Mutations in a minibinder against very short patch repair endonuclease

The target was the very short patch repair endonuclease from Hyphomicrobiales.

Target sequence: MRRVRRRDTAPELAVRRALRRLGVHYRLQGKELPGNPDIVNRRRKLALFVHGCFWHRHPGCRLSSTPKTRTEFWEAKFARNVERDRRAEIELTEGGWSVVVIWECQTKDFDRLLKDLSESLTTTIVSNAPNRG

Starting binder sequence: MTEEERRKDYYERILEAAAKHAKNDEAYDRFMRMAERLLMGELRGLSPEEQEERVERLIREIEEEQ

The predicted pose of the binder on its target:
Amino acid sequence: MRRVRRRDTAPELAVRRALRRLGVHYRLQGKELPGNPDIVNRRRKLALFVHGCFWHRHPGCRLSSTPKTRTEFWEAKFARNVERDRRAEIELTEGGWSVVVIWECQTKDFDRLLKDLSESLTTTIVSNAPNRG
Amino acid sequence: MTEEERRKDYYERILEAAAKHAKNDEAYDRFMRMAERLLMGELRGLSPEEQEERVERLIREIEEEQ
Repeated sequence: MRRVRRRDTAPELAVRRALRRLGVHYRLQGKELPGNPDIVNRRRKLALFVHGCFWHRHPGCRLSSTPKTRTEFWEAKFARNVERDRRAEIELTEGGWSVVVIWECQTKDFDRLLKDLSESLTTTIVSNAPNRG
Repeated sequence: MTEEERRKDYYERILEAAAKHAKNDEAYDRFMRMAERLLMGELRGLSPEEQEERVERLIREIEEEQ
């Protein structure tokens, strides 16, 4: 039985609702996996991350602005976060996992989220086919 | 002030406190994970006044942690 917890983020809850609408089974938290994905499906080997745009530095996103003071300090801290995310994705992919990232800003409109999520899951499945064209 | 502007203000204030007071990268990472969970989860459903108080409490915890 799954339940809403106070520590669950609103984007995480929206993604879980979207996955249920799409009929995709999932479990919460893959603690044993690189990067501790927020949502996993072992049968599909799917690792899904729900990233806060500010903390994980969503490129081009207004939610990921950099503070105007101590800019070099903040850029170094953010670069470390981005590198940690990149390494986790590489490790998961090398382990045969399909990695999907849903950004906080993608969760604000539920219909948009459903569309984005469905496309990501379809693209992941298709990407397992030969496609060197 | 919009909800979006309020969240940016909270992030910036927490970041400033973490940068000033974190003794090392591990402490900084811990503070920022606490901030993310607070801002994206725990503040859900709270009034602006309650949100401000929770943010101030986190900032005080950051300032007082050794």

No binding was measured, and every structure and outcome below came from a computational prediction.

The first candidate carried Glu36Met, in the binder's second helix, and was a poorer predicted binder than the starting design. Neither could be placed reliably on the target, so there were no trustworthy contacts to explain the difference. The start remained the baseline.

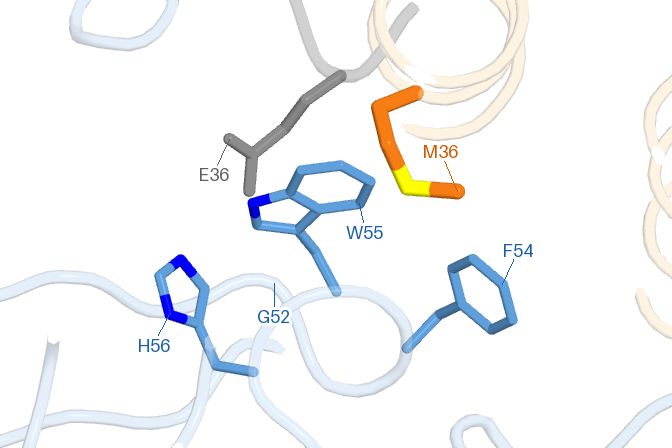
Glu36Met with target Gly52, Phe54, Trp55 and His56, showing the old side chain in gray, the new one in orange and the target's residues in blue. These views use one predicted model apiece and draw its polar contacts as dashes; the text goes by what most predictions agree on, which may be fewer bonds.

Glu4Lys, a charge reversal early in the first helix, left predicted binding about the same. The binder's position on the target was still uncertain, and the mutation was not kept.

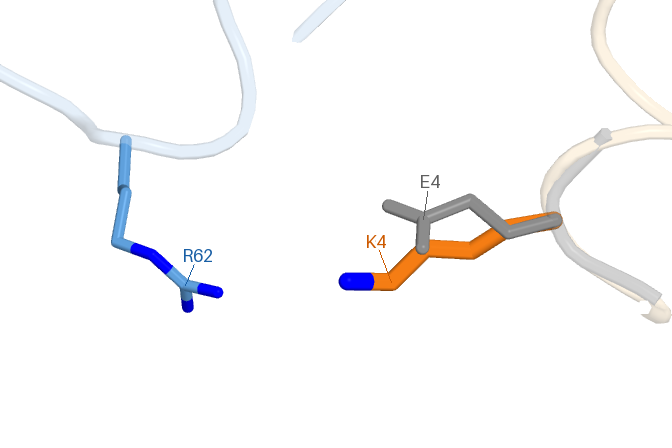
Glu4Lys and target Arg62, with the old binder superimposed on the new pose.

With Ala18Ile, later in the first helix, the design was predicted to bind far more tightly, and it became the baseline. The binder now had a well-defined placement, although Ile18 only grazed target Trp74. So light a contact hardly explained the gain, and the larger hydrophobic side chain may also have steadied the binder's helices in an arrangement that suited the target.

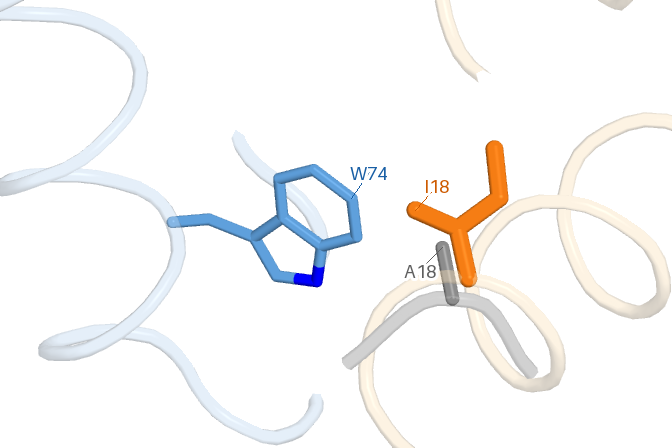
Ala18Ile beside target Trp74.

Gly41Asn, in the second helix, gave a poorer predicted binder. Glycine had brushed the target loop at Arg6, Asp8, Thr9 and Ala10, whereas asparagine rested against Ala10 alone. New salt bridges formed elsewhere, but binder Met40 lost its backbone hydrogen bond to target Ala10, and binder Arg37 its salt bridge to target Glu12. Having no side chain probably let the helix sit close to this loop.

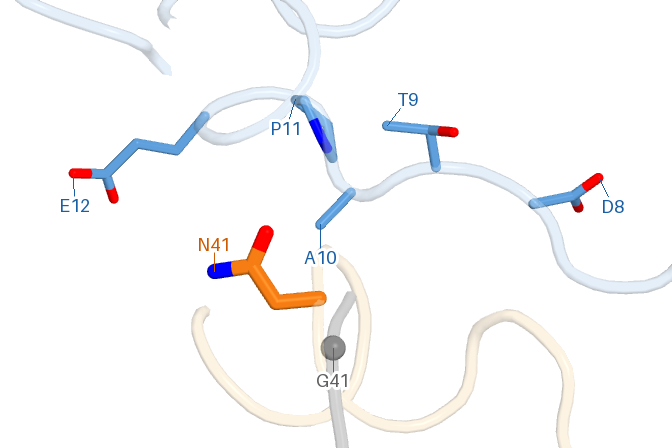
Gly41Asn with the target stretch from Asp8 to Glu12.

Tyr28Phe, also in the second helix, was predicted to bind about as tightly as the baseline and was not adopted. The ring kept target Trp74 and Lys77 and added Trp55 and Phe73, while binder Tyr11, Leu15 and Ala35 lost their packing against Trp55. The gains and losses may have cancelled, and the hydroxyl appeared dispensable.

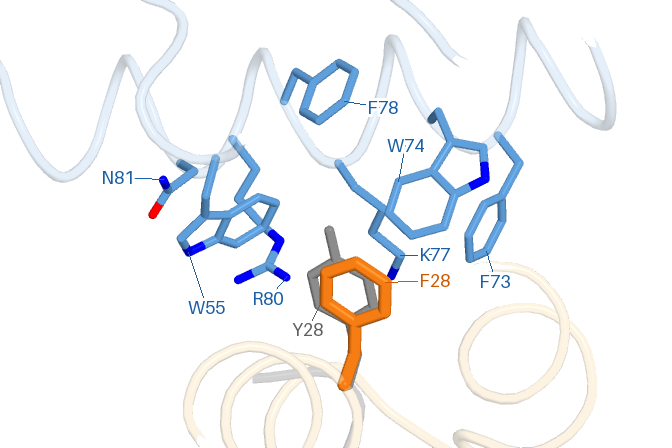
Tyr28Phe among target Trp55, Phe73, Trp74 and Lys77.

The Ala19Glu candidate was predicted to bind far more weakly. This first-helix alanine had nestled against target Arg70, Phe73 and Trp74, and with glutamate the binder no longer had a reliable placement. A snug, largely aromatic site was probably unable to take a longer, charged side chain.

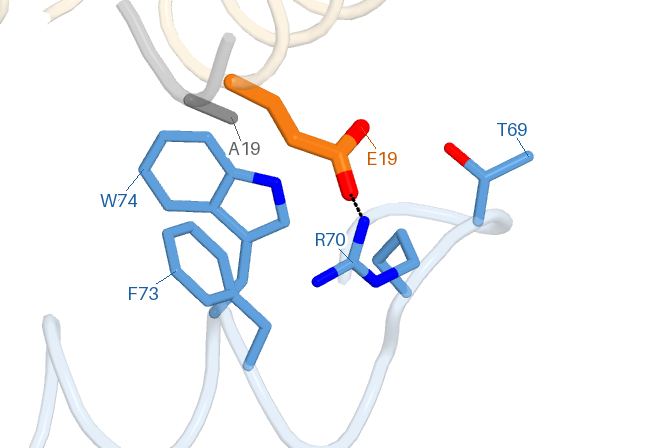
Ala19Glu with target Thr69, Arg70, Phe73 and Trp74.

Glu36Met came up again, now on the Ile18 baseline, and made a far poorer predicted binder. Glutamate had lain against target Trp55, but methionine only skimmed Phe54 and Trp55, and binder Tyr11 and Leu15 also lost their hold on that tryptophan. Extra hydrophobicity beside an aromatic ring did not ensure better packing.

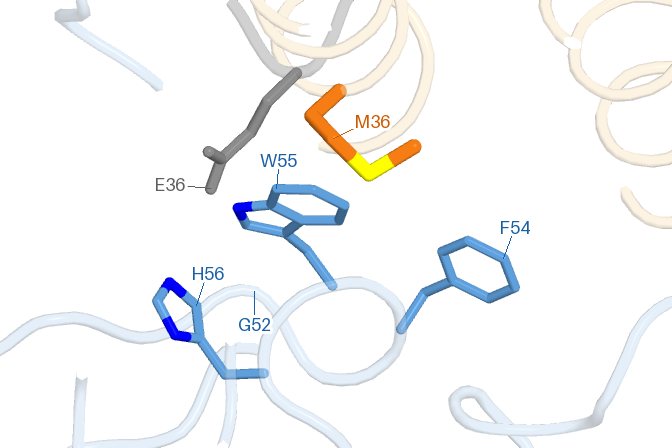
Glu36Met near target Gly52, Phe54, Trp55 and His56.

Leu15Met/Ala19Thr/Glu42Tyr, spanning both helices, was predicted to bind much more weakly. The binder shifted on the target, and position 15 traded target Trp55 for Pro67 and Phe78. Thr19 kept target Arg70 but lost Phe73 and Trp74, while Tyr42 gave up the glutamate's contact with target Arg7. Crowding at position 19 would fit the Ala19Glu result, but the three effects could not be separated.

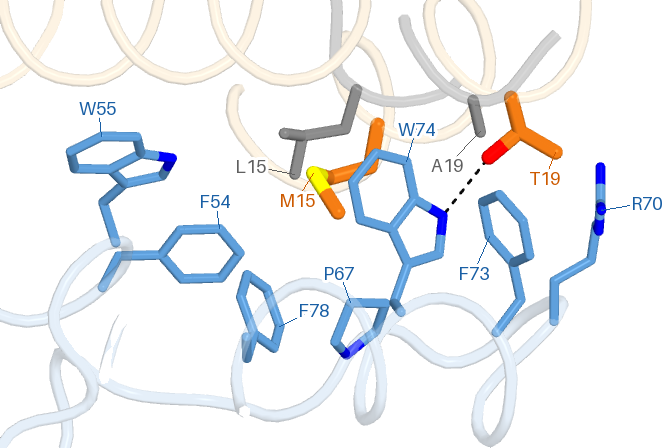
Leu15Met/Ala19Thr with target residues including Trp55, Pro67, Arg70, Phe73 and Trp74.

A far poorer predicted binder resulted from Glu16Tyr, in the first helix. The glutamate had formed a salt bridge with target Arg70, and with tyrosine the binding position became uncertain. The likely cause was the loss of that charge pair, though the ring's bulk may have contributed.

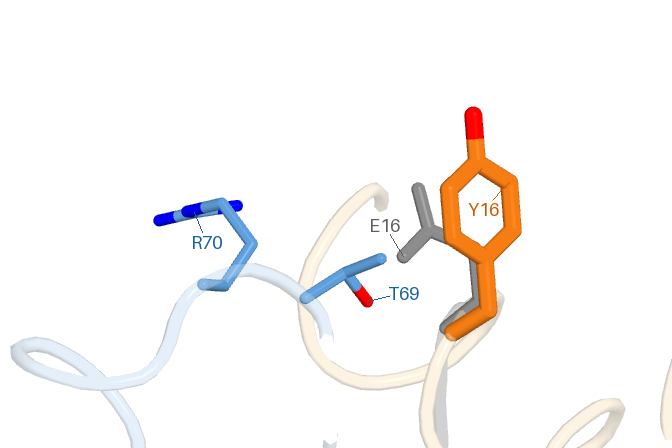
Glu16Tyr beside target Thr69 and Arg70.

Ala35Gly/Met40Glu/Leu43Met, all in the second helix, was predicted to bind far more weakly. Met40 had fitted against target Thr9, Pro11, Gly52, Trp55 and Glu104. Glutamate retained Thr9 and the backbone bond to Ala10, and hydrogen-bonded to Trp55, but it lost the other packing and brought a negative charge close to Glu104. Gly35 scarcely reached target Trp55, and position 43 made no lasting contact either way. Charge repulsion, lost packing and glycine's tendency to loosen helices could all have contributed.

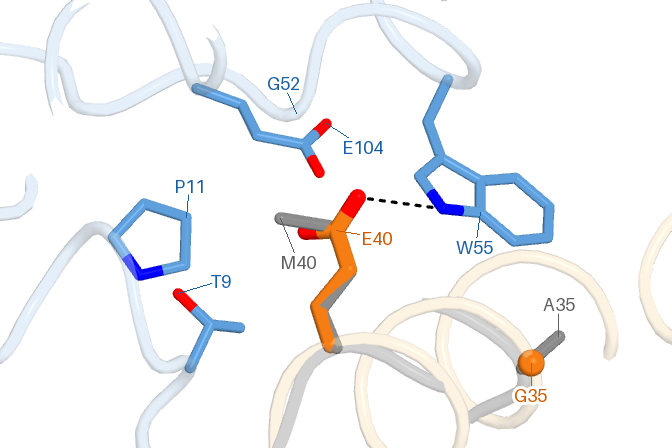
Ala35Gly/Met40Glu with target Thr9, Pro11, Gly52, Trp55 and Glu104.

Arg44Leu, in the loop after the second helix, made no real difference to predicted binding and was left out. Arginine had lightly touched target Ala10 and Leu13, and leucine just reached Ala10, as might be expected at the rim of an interface.

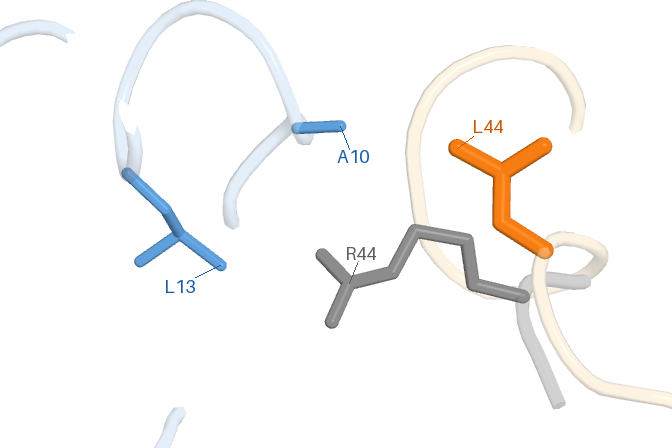
Arg44Leu near target Ala10 and Leu13.

The candidate with Arg37Trp, in the second helix, was a poorer predicted binder. Tryptophan leaned on target Arg7 but could not replace the arginine's salt bridge to target Glu12, and binder Leu15 came away from target Trp55. The charge pair seemed more useful here than a large ring, even with new salt bridges elsewhere.

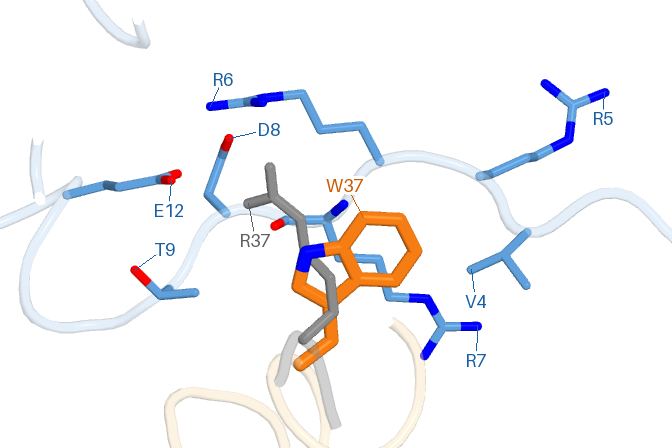
Arg37Trp with target Val4 through Thr9, and Glu12.

Tyr28Ile was predicted to bind more tightly and joined Ile18 in the baseline. Isoleucine held target Trp74 and Lys77 and added Phe73. In the first helix, binder Leu15, Glu16 and Ile18 gained packing against target Pro67, Arg70 and Trp74 respectively, although contacts with target Arg80 and Arg7 were lost. Since phenylalanine had changed little, a smaller, branched side chain may have let the helices settle better than either ring did.

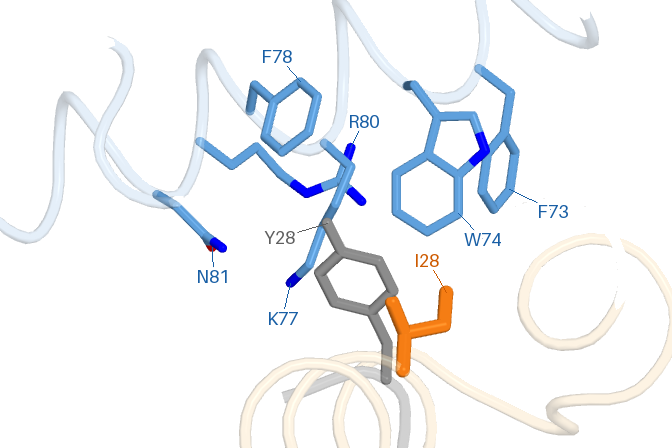
Tyr28Ile among target Phe73, Trp74, Lys77 and Arg80.

Against this new baseline, Leu15Ala/Lys20His/Arg44Asp was a poorer predicted binder. Ala15 still met target Pro67 and Trp74 but fell short of Phe54 and Trp55. Position 20, in the first helix, only grazed target Arg70 before and after, and Asp44 lost the contact with target Ala10. Shortening Leu15 was a plausible cause, though it was not tested alone.

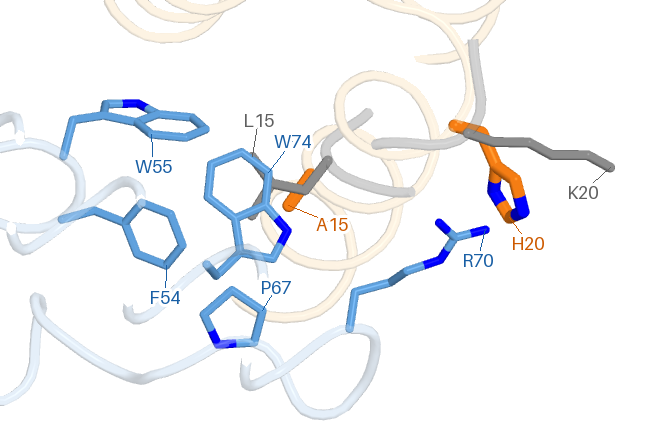
Leu15Ala/Lys20His with target Phe54, Trp55, Pro67, Arg70 and Trp74.

With Met40Arg alone, the design was predicted to bind far more weakly. The contact with target Thr9 and the backbone bond to Ala10 survived, but packing against Pro11, Gly52 and Glu104 disappeared. Arginine formed no salt bridge with Glu104 in return, suggesting that this site called for a nonpolar side chain despite the nearby acid.

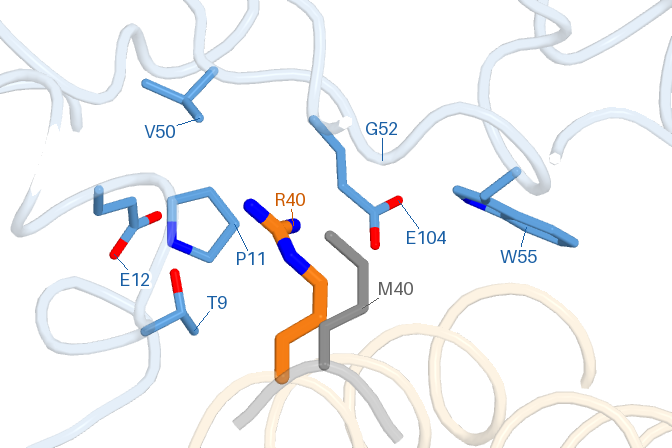
Met40Arg with target residues including Thr9, Pro11, Gly52 and Glu104.

Glu4Trp/Tyr11Phe/Met40Thr produced a poorer predicted binder. Trp4 replaced a salt bridge to target Arg62 with simple packing, and Phe11, in the first helix, kept target Phe54 but lost Trp55. Thr40 held only target Pro11, without the backbone bond to Ala10. Each mutation gave something up, so none could be singled out.

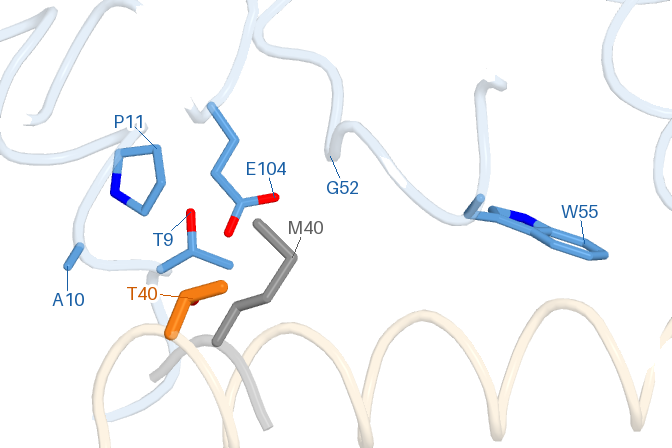
Met40Thr with target Thr9, Ala10, Pro11, Gly52, Trp55 and Glu104.

Tyr11Arg/Glu36Gln/Met40Ile was a better predicted binder, and all three mutations entered the baseline. Arg11 preserved the packing against target Phe54 and Trp55 and added a hydrogen bond to Ser65. Gln36, close to glutamate in shape, stayed against target Trp55. Ile40 lost target Gly52 but kept Thr9, Pro11, Glu104 and the backbone bond to Ala10. Arginine can lie along aromatic rings while donating hydrogen bonds, and isoleucine kept position 40 nonpolar, but the credit belonged to the set.

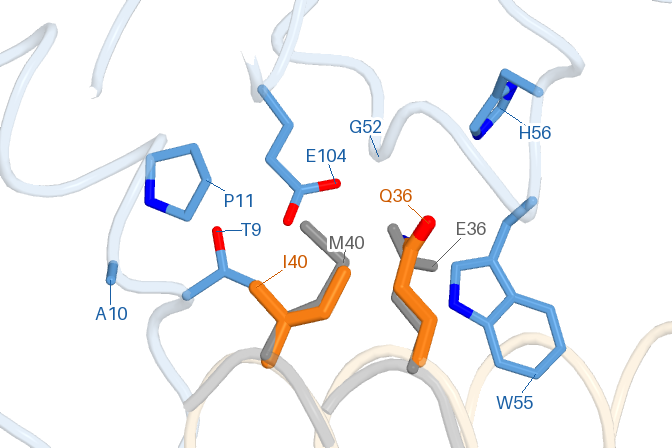
Glu36Gln/Met40Ile with target residues including Thr9, Ala10, Pro11, Trp55 and Glu104.

The Ile18Val candidate was predicted to bind more weakly and was dropped. Valine still met target Trp74, but binder Arg11 and Leu15 lost target Trp55, and binder Met32 lost target Lys77. Together with the alanine result, this suggested that isoleucine's bulk supported packing across the wider interface.

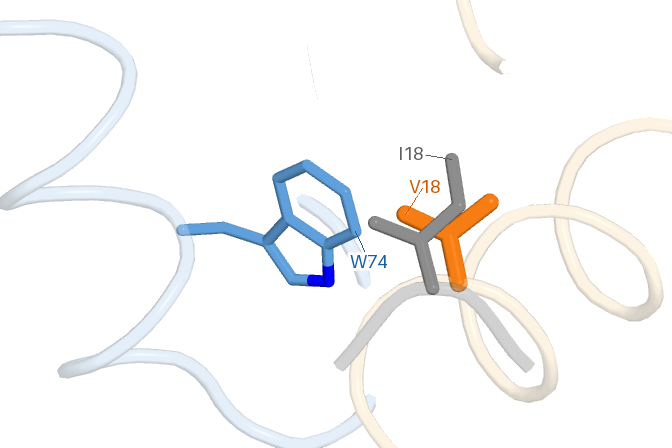
Ile18Val beside target Trp74.

The best design overall carried Tyr11Arg/Ala18Ile/Tyr28Ile/Glu36Gln/Met40Ile. It had a confidently modelled interface and was predicted to bind far more tightly than the start.

Final binder sequence: MTEEERRKDYRERILEAIAKHAKNDEAIDRFMRMAQRLLIGELRGLSPEEQEERVERLIREIEEEQ

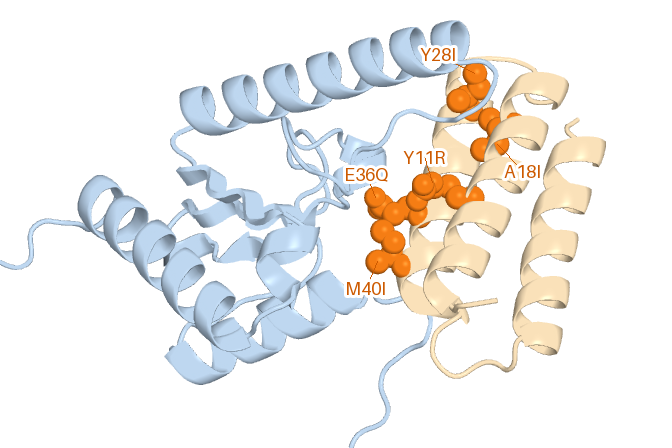
The final complex, with the target in pale blue, the binder in pale orange and the side chains that differ from the start as orange spheres.

Taken together, the predictions favored a binder that covered target Phe54, Trp55, Phe73 and Trp74 with hydrophobic side chains of well-matched size. That meant leucine at binder position 15, isoleucine at 18 and 28, and a small alanine at 19, alongside Met32, Ala35 and Leu39. Beside target Trp55, they accepted tyrosine or arginine at 11 and glutamate or glutamine at 36. Near target Thr9 to Pro11, they favored nonpolar methionine or isoleucine at 40 and glycine at 41, preserving the backbone hydrogen bond to target Ala10.

Around that core, the predictions favored complementary charges, with binder Glu16 facing target Arg70 and arginine retained at 37, although its bridge to target Glu12 was absent from the final model. Binder Asp25 and Asp29 paired with target Lys77, Arg80 and Arg84 but were never varied. The changes to avoid were charge at 19 or 40, methionine at 36, a smaller residue at 18, asparagine at 41, and aromatic rings in place of the charges at 16 and 37.